The target, a tyrosine phosphatase family protein from Kribbella, poses a common chemical problem. Its helical surface mixes nonpolar side chains with charged ones, so a binder must cover the former without stranding the latter away from water or a polar partner.

Target sequence: MDWEGARQLGGQVYRSGPPSDAVREQLIAAGVTGVEVPDEGPDGPAYYGEALRRSPGPITSVFARIADAEAGDVLVFGDRTSMIAAMLQTLAGTPVADILDDYELELRAADETAPEPLNEGALNLYCADACLAMVAFLGSTDVAGYLTASGLTFEQLDRLREKLTG

Starting binder: EDFFWIMYEDLREFLGRLPDNDDDGDFFGDEEFESFLEALEEILERNGFDDLGRIMIEVFRRFFRRFRR

This is the structural model for those sequences.
Amino acid sequence: MDWEGARQLGGQVYRSGPPSDAVREQLIAAGVTGVEVPDEGPDGPAYYGEALRRSPGPITSVFARIADAEAGDVLVFGDRTSMIAAMLQTLAGTPVADILDDYELELRAADETAPEPLNEGALNLYCADACLAMVAFLGSTDVAGYLTASGLTFEQLDRLREKLTG
Amino acid sequence: EDFFWIMYEDLREFLGRLPDNDDDGDFFGDEEFESFLEALEEILERNGFDDLGRIMIEVFRRFFRRFRR
């Protein structure tokens, strides 16, 4: 799938920032299901565990909507999608090294458009800290276990994994 | 306690000692850096987290190399 600004997470599932009105119309015409991630997420991976504990309903709802989407591609979009994307990639079986490469790309892209971009040294330290925290999050989190304990059915989890691999 | 978060805190503390500007960050000798990583590798082996622990160390090496340039 080659929508400008979208990247594949796995199989039929893609991620992007918020799409423009023109892109939204293209997605509708192509039969792509959009799933918006609320812009209330944590700022970085050091806070992802707390976010999961505080907001299991809203977070699990995102995964349920992906699982329940009609046939066709799914675009997961929003301003703060990194936690959801990393969790989807984990469910897809994506190697952690590849999850981190995608995450670093997102961090550096966000800095390029920031009002005051970090200098190279500061950006490198920020990315290092964020990526190390991401590994700690991924290593300490049973994503499938969390989702099913929070209300995702096994049928929904199966459908979700099929979309991510198929 | 969660082992990966303990490792993260240790690595984060080490990162706080690096220069944060255009300096290429050669203040740590190769011996000090490798000693630190060897200690972490030993802790990982003792706790059985070979794959993810090695990824965490490789992430750290990748970013450390960027400071050396």
């Amino acid at each position: 799938m080659d929508w400008e600004g979208a990247r594949q997470l796995g199989g039929q599932v893609y991620r992007s920032g918020p799409p423009s009105d023109a892109v939204r119309e293209q997605l509708i015409a192509a039969g792509v299901t959009g799933v918006e991630v609320p812009d209330e997420g944590p700022d970085g991976p050091a806070y992802y565990g707390e976010a999961l504990r505080r907001s299991p309903g809203p977070i699990t709802s995102v995964f349920a909507r992906i699982a329940d989407a009609e046939a066709g591609d799914v675009l997961v979009f929003g301003d703060r999608t990194s936690m959801i994307a990393a969790m989807l990639q984990t469910l897809a079986g994506t190697p952690v090294a590849d999850i981190l490469d995608d995450y670093e790309l997102e961090l550096r892209a966000a800095d390029e458009t920031a009002p005051e971009p970090l200098n190279e040294g500061a950006l490198n330290l920020y990315c290092a800290d964020a990526c190390l925290a991401m590994v700690a999050f991924l290593g300490s989190t049973d994503v499938a276990g969390y989702l099913t304990a929070s209300g995702l059915t096994f049928e929904q989890l199966d459908r979700l994994r099929e979309k991510l691999t198929g | 306690e969660d082992f990966f978060w303990i490792m993260y805190e240790d690595l984060r503390e080490f990162l706080g000692r690096l220069p944060d500007n255009d300096d290429d960050g050669d203040f740590f000798g190769d011996e000090e850096f490798e000693s630190f990583l060897e200690a972490l590798e030993e802790i990982l082996e003792r706790n059985g987290f070979d794959d993810l622990g090695r990824i965490m160390i490789e992430v750290f090496r990748r970013f450390f190399r960027r400071f050396r340039r």

All structures and outcomes here are computed, with no assay behind them. Each mutant is built from and compared with the best binder so far, called the working design. Mutations are always in the 69-residue helical binder, and any higher residue number belongs to the target.

## Positions 8, 56, 62 and 67

The mutations tyrosine 8 to arginine, methionine 56 to glutamate, arginine 62 to leucine and phenylalanine 67 to leucine are predicted to compromise affinity. The mutant has no reliable pose. Tyr8 originally hydrogen-bonds to target Asp129, Arg62 pairs with Asp101 and Glu104, and Phe67 touches Asn124 and Leu125. Met56 covers Val135 and Ala136, a nonpolar patch probably unsuited to glutamate.

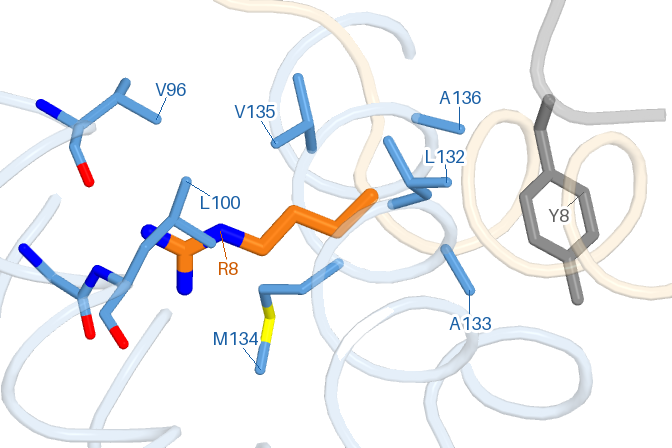
Tyrosine 8 to arginine, overlaid on the earlier pose near Leu132 and Ala133, with the old side chain gray, the new one orange and target residues blue. Dashes in these pictures mark polar contacts in a single prediction; the text follows the consensus of the predictions, so the two can differ.

## Positions 2, 19, 39 and 59

The predicted effect of aspartate 2 to arginine, proline 19 to phenylalanine, alanine 39 to lysine and valine 59 to leucine is negative. No dependable pose emerges. Val59 sits against target Leu132, while Asp2 touches Ser140, Pro19 grazes Leu125 and Ala39 has no steady partner. These contacts do not identify the cause.

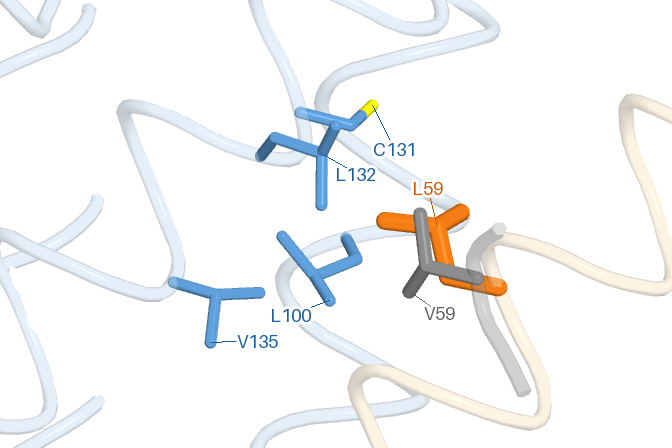
Valine 59 to leucine, near target Cys131 and Leu132.

## Positions 12, 20 and 56

Following arginine 12 to serine, aspartate 20 to asparagine and methionine 56 to lysine, predicted binding is reduced, and the pose is uncertain. Serine cannot reproduce the Arg12 salt bridge to target Asp129, and lysine brings charge to the nonpolar patch under Met56. Asp20 bonds to Ala122 through its backbone, which asparagine could also do.

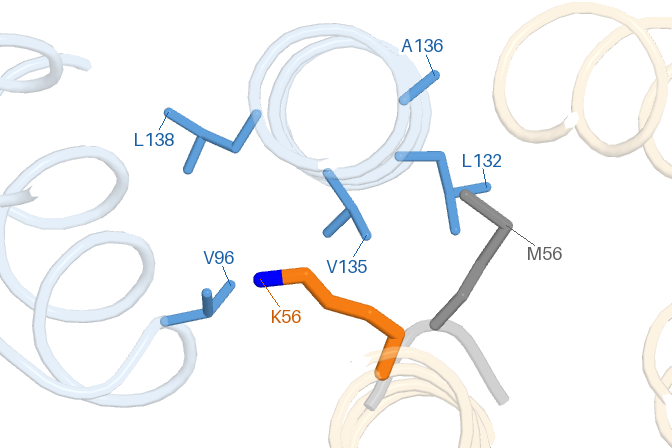
Methionine 56 to lysine, overlaid on the earlier pose near target Val135 and Ala136.

## Positions 2, 4 and 12

Aspartate 2 to tryptophan, phenylalanine 4 to arginine and arginine 12 to glutamine, placed in the working design, shift modelled binding unfavorably. The mutant cannot be placed with confidence. Plausibly, arginine replaces the Phe4 ring poorly against target Ala136 and Gly139, while neutral glutamine forfeits the ion pair with Asp129.

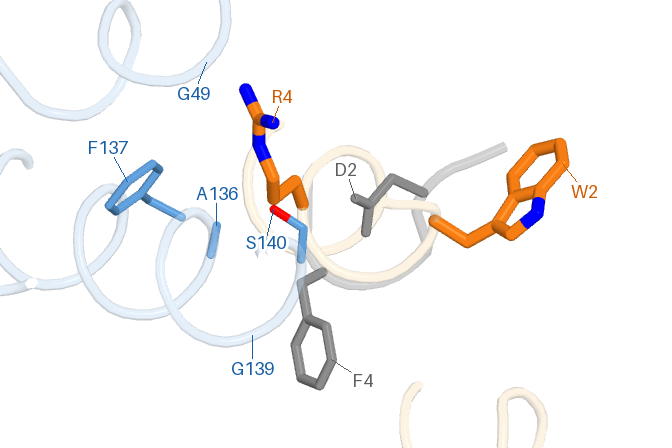
Phenylalanine 4 to arginine and aspartate 2 to tryptophan, overlaid on the earlier pose near target Ala136, Gly139 and Ser140.

## Positions 4, 19, 28 and 52

The mutations phenylalanine 4 to leucine, proline 19 to histidine, phenylalanine 28 to lysine and leucine 52 to tyrosine are predicted to boost affinity greatly. Leu52 reaches only target Val96, whereas Tyr52 also covers Val135, Leu138 and Gly139. His19 settles against Gly121 and Leu125, Leu4 keeps the old contacts, and Lys28 stays clear of the target. Nearby, Ile55 gains Val135, although Leu15 loosens from Leu132.

Broader packing probably explains the gain, but no single mutation can be credited. All four are carried into the working design.

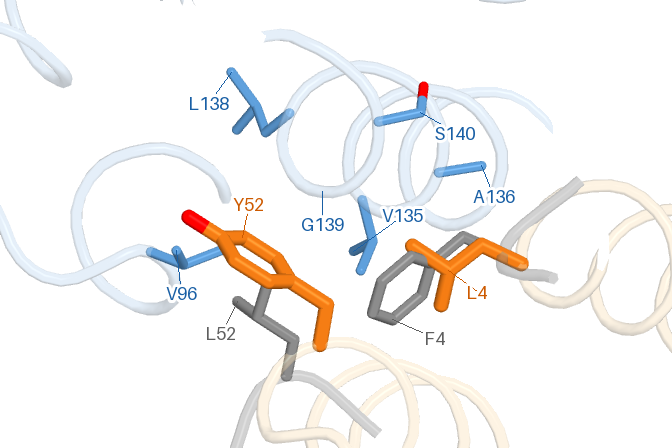
Leucine 52 to tyrosine and phenylalanine 4 to leucine, near target Val96, Val135 and Gly139.

## Positions 4, 52 and 66

The computed effect of leucine 4 to tyrosine, tyrosine 52 to serine and arginine 66 to tyrosine is strongly negative. Ser52 scarcely reaches the nonpolar patch that the ring covered, a likely cost. Tyr4 adds target Ser140, while Tyr66 exchanges a salt bridge with Glu104 for contact with Asn124.

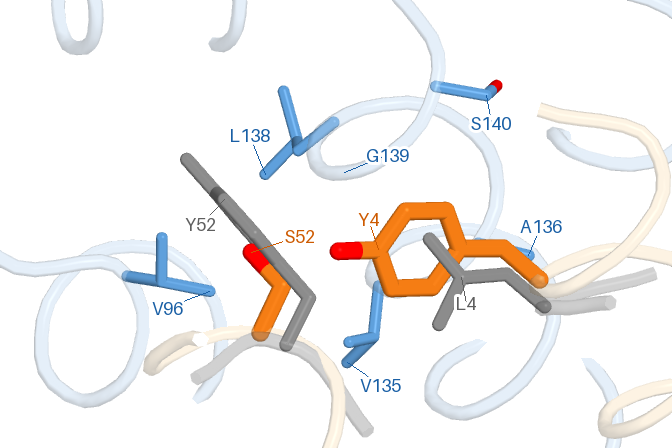
Leucine 4 to tyrosine and tyrosine 52 to serine, near target Val96, Val135 and Gly139.

## Positions 4, 5, 15 and 19

Following leucine 4 to phenylalanine, tryptophan 5 to methionine, leucine 15 to tyrosine and histidine 19 to isoleucine, predicted binding falls sharply, with no trustworthy pose. Trp5 spans target Ala46, Ala133, Ala136 and Phe137 and hydrogen-bonds to Ser140. Methionine offers neither a broad ring nor a hydrogen-bond donor, making it a leading suspect.

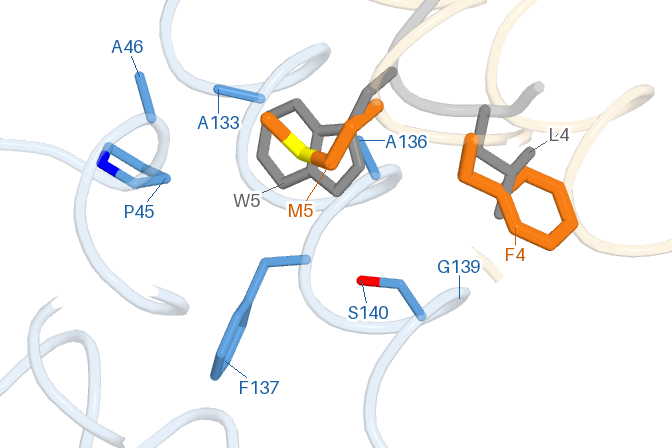
Tryptophan 5 to methionine and leucine 4 to phenylalanine, near target Ala46, Ala136 and Phe137.

## Positions 19, 55, 63 and 66

Histidine 19 to phenylalanine, isoleucine 55 to leucine, phenylalanine 63 to tyrosine and arginine 66 to leucine leave modelled binding about where it was. Phe19 adds target Ala122, and Leu55 adds Ala97 and Leu100. Tyr63 hydrogen-bonds to Glu104 and trades Cys131 for Asn124, while Leu66 loses the Glu104 salt bridge. Gains and losses may cancel, and the working design stands.

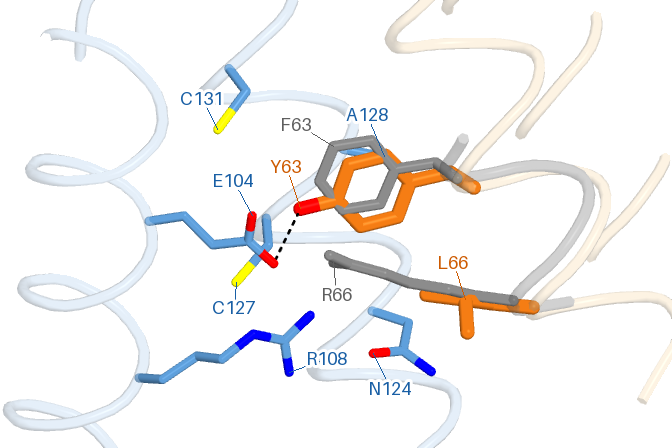
Phenylalanine 63 to tyrosine and arginine 66 to leucine, near target Glu104 and Asn124.

## Positions 2, 19 and 56

The mutations aspartate 2 to arginine, histidine 19 to phenylalanine and methionine 56 to leucine are predicted to leave affinity largely intact. Position 2 has no steady contact either way, Phe19 again adds target Ala122, and Leu56 keeps Val135 while trading Ala136 for Leu132. Similar shape and polarity seem tolerated at 19 and 56, but nothing is carried forward.

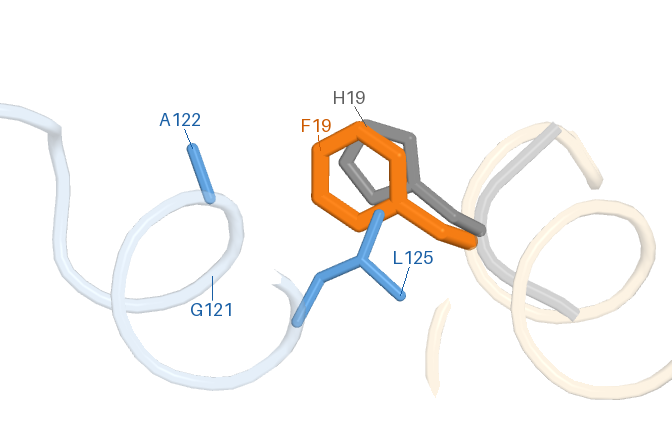
Histidine 19 to phenylalanine, near target Gly121, Ala122 and Leu125.

## Positions 1, 5, 8 and 60

The predicted effect of glutamate 1 to arginine, tryptophan 5 to phenylalanine, tyrosine 8 to histidine and phenylalanine 60 to glutamate is heavily negative. The pose is unresolved. Smaller rings at 5 and 8 may fail to reach target Ser140 and Asp129, and Glu60 puts charge where phenylalanine brushed Leu132.

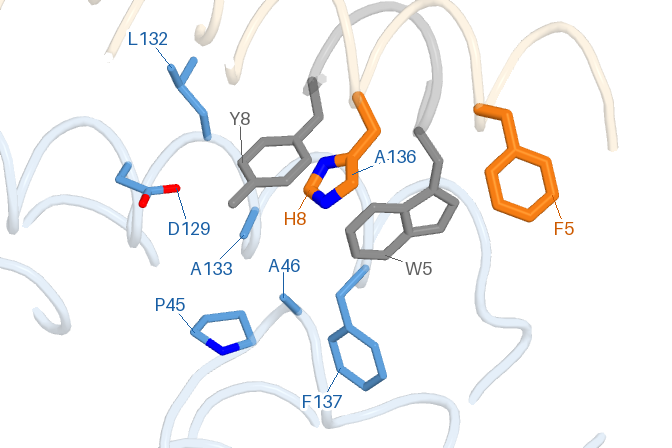
Tryptophan 5 to phenylalanine and tyrosine 8 to histidine, overlaid on the earlier pose near target Asp129, Ala133 and Phe137.

## Positions 1, 8, 19 and 63

Following glutamate 1 to lysine, tyrosine 8 to glycine, histidine 19 to arginine and phenylalanine 63 to tyrosine, computed binding is much reduced. Glycine, which also tends to destabilize helices, gives up the contacts of Tyr8 with target Asp129, Leu132 and Ala133. Lys1 leaves Ser140, Arg19 loses Gly121, Tyr63 shifts toward Asn124 and Leu125, and Phe67 disengages. Since Tyr63 appeared in a neutral mutant, Gly8 is the likelier cause.

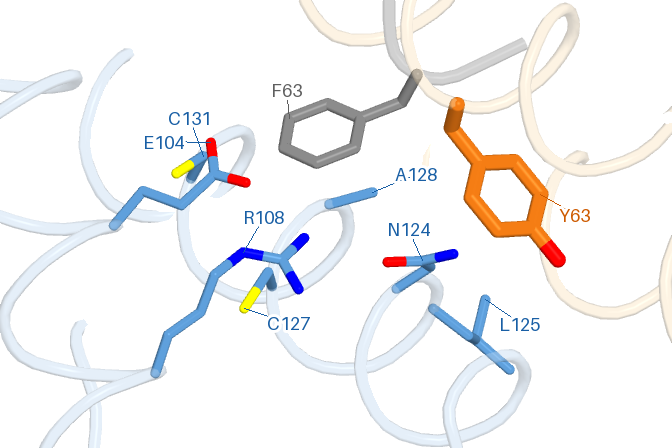
Phenylalanine 63 to tyrosine, near target Asn124, Leu125 and Ala128.

## Positions 11, 16 and 66

Leucine 11 to isoleucine, glycine 16 to glutamine and arginine 66 to lysine, placed in the working design, shift predicted binding favorably. Ile11 retains target Leu132, and Gln16 just brushes Leu125. Lys66 touches Asn124 but loses the Glu104 salt bridge and remains near the like-charged Arg108, while Arg62 loses Asp101.

The contacts do not explain the gain, though replacing glycine may steady the first helix. All three mutations join the working design.

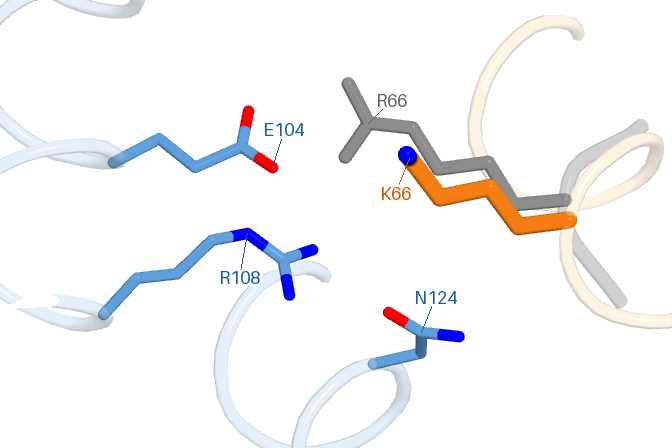
Arginine 66 to lysine, near target Glu104, Arg108 and Asn124.

## Positions 52, 62, 63 and 69

The mutations tyrosine 52 to lysine, arginine 62 to asparagine, phenylalanine 63 to aspartate and arginine 69 to aspartate are predicted to compromise affinity severely. No credible pose remains. Two packing rings become charged side chains, and Asp63 would probably repel target Glu104 just as its salt-bridge partner, Arg62, is removed.

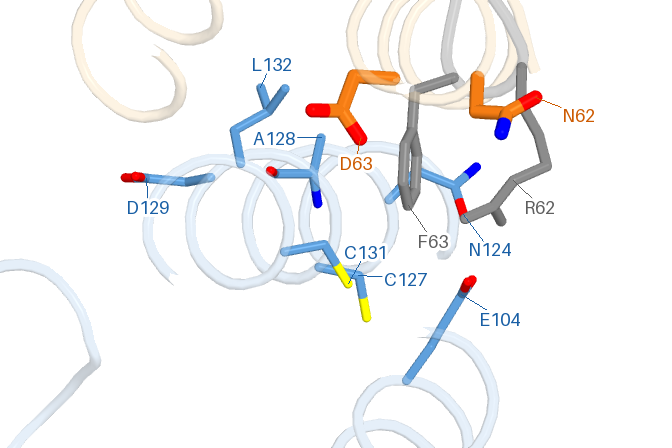
Phenylalanine 63 to aspartate and arginine 62 to asparagine, overlaid on the earlier pose near target Glu104, Cys127 and Ala128.

## Positions 5, 15, 52 and 55

The modelled effect of tryptophan 5 to histidine, leucine 15 to lysine, tyrosine 52 to phenylalanine and isoleucine 55 to proline is strongly negative. His5 keeps none of the tryptophan contacts, and Pro55 loses target Val135 and may distort its helix. Lys15 pairs with Asp129, but Tyr8 lets go of it. Phe52 preserves the tyrosine contacts, suggesting that the damage lies elsewhere.

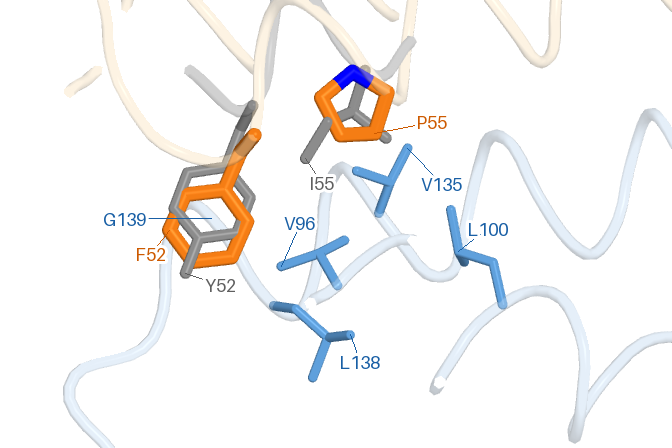
Tyrosine 52 to phenylalanine and isoleucine 55 to proline, near target Val96, Val135 and Leu138.

## Positions 8, 12, 15 and 66

Following tyrosine 8 to isoleucine, arginine 12 to lysine, leucine 15 to valine and lysine 66 to arginine, predicted binding drops steeply. Ile8 holds only target Leu132, Val15 loses touch, and Trp5 loses Phe137 and Ser140. Lys12 still pairs with Asp129 and Arg66 regains Glu104, so salt bridges apparently cannot offset these losses.

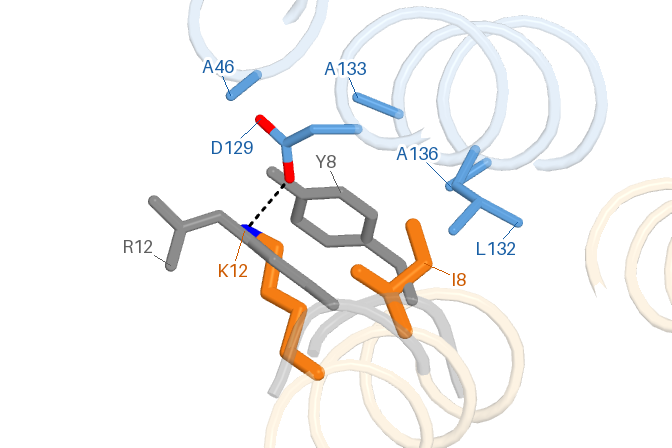
Tyrosine 8 to isoleucine and arginine 12 to lysine, near target Asp129 and Leu132.

## Positions 1, 11 and 12

Glutamate 1 to asparagine, isoleucine 11 to leucine and arginine 12 to glutamine shift computed binding unfavorably. Asn1 rests on target Ser140, and Leu11 keeps Leu132. Gln12 still touches Asp129 but cannot form a salt bridge. That is the clearest loss, although the return to leucine may also contribute.

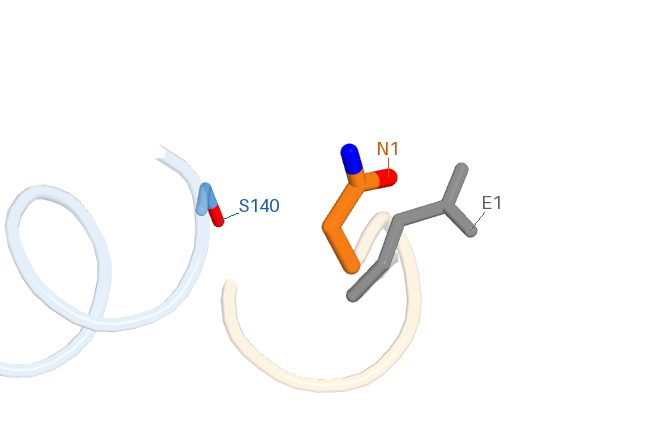
Glutamate 1 to asparagine, near target Ser140.

## Positions 15, 56 and 63

The mutations leucine 15 to tyrosine, methionine 56 to valine and phenylalanine 63 to valine are predicted to weaken affinity greatly. Tyr15 contacts target Leu125, and Val56 trades Ala136 for Leu132. Val63 keeps Ala128 but loses Glu104 and Cys127, suggesting that this position needs size as well as nonpolar character.

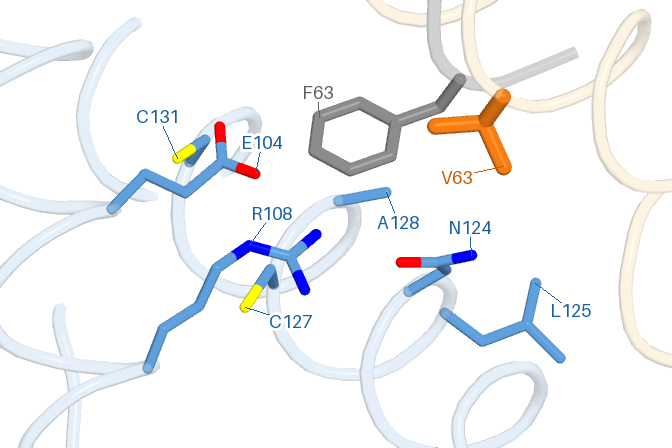
Phenylalanine 63 to valine, near target Glu104, Cys127 and Ala128.

## Positions 1, 11, 59 and 67

The predicted effect of glutamate 1 to glutamine, isoleucine 11 to leucine, valine 59 to phenylalanine and phenylalanine 67 to arginine is negative. Gln1 touches target Ser140, and Leu11 keeps Leu132. Phe59 adds Ala128 and Cys131, but neighboring Phe63 loses Cys127, perhaps through crowding. Arg67 gives up the hold of the old ring on Asn124 and Leu125.

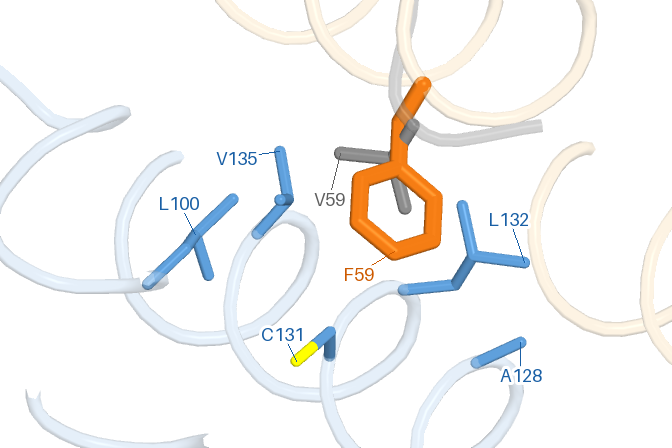
Valine 59 to phenylalanine, near target Ala128, Cys131 and Leu132.

## The resulting binder

The best design carries Leu4, Ile11, Gln16, His19, Lys28, Tyr52 and Lys66. It has a confidently modelled interface and is predicted to bind far better than the starting binder.

Final sequence: EDFLWIMYEDIREFLQRLHDNDDDGDFKGDEEFESFLEALEEILERNGFDDYGRIMIEVFRRFFRKFRR

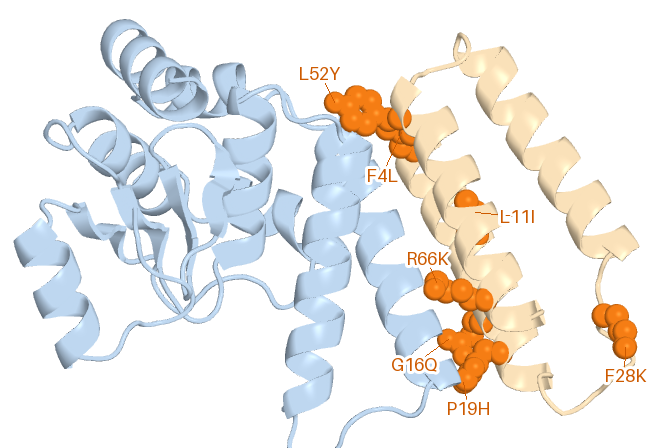
The final complex, with the target pale blue, the binder pale orange and side chains that differ from the start as orange spheres.

## What the target asks of a binder

Because mutations come in groups, the preferences at each position are inferences. On the binder's first helix, the predictions favor Trp5 over target Ala133, Ala136 and Phe137, with its hydrogen bond to Ser140. They favor Tyr8 and a positive Arg12 converging on Asp129, aliphatic residues at 4 and 11, and a ring at 19 against Leu125.

On the third helix, they favor an aromatic ring at 52 spanning target Val96, Val135 and Leu138, aliphatic residues at 55, 56 and 59, and rings at 63 and 67 along the stretch from Asn124 to Ala128. Arg62 pairs with Glu104, whereas a salt bridge from position 66 appears dispensable.

The predictions disfavor charge on the nonpolar patches, smaller side chains at 5, 8, 52 and 63, loss of the positive charge at 12, and glycine or proline within the contacting helices.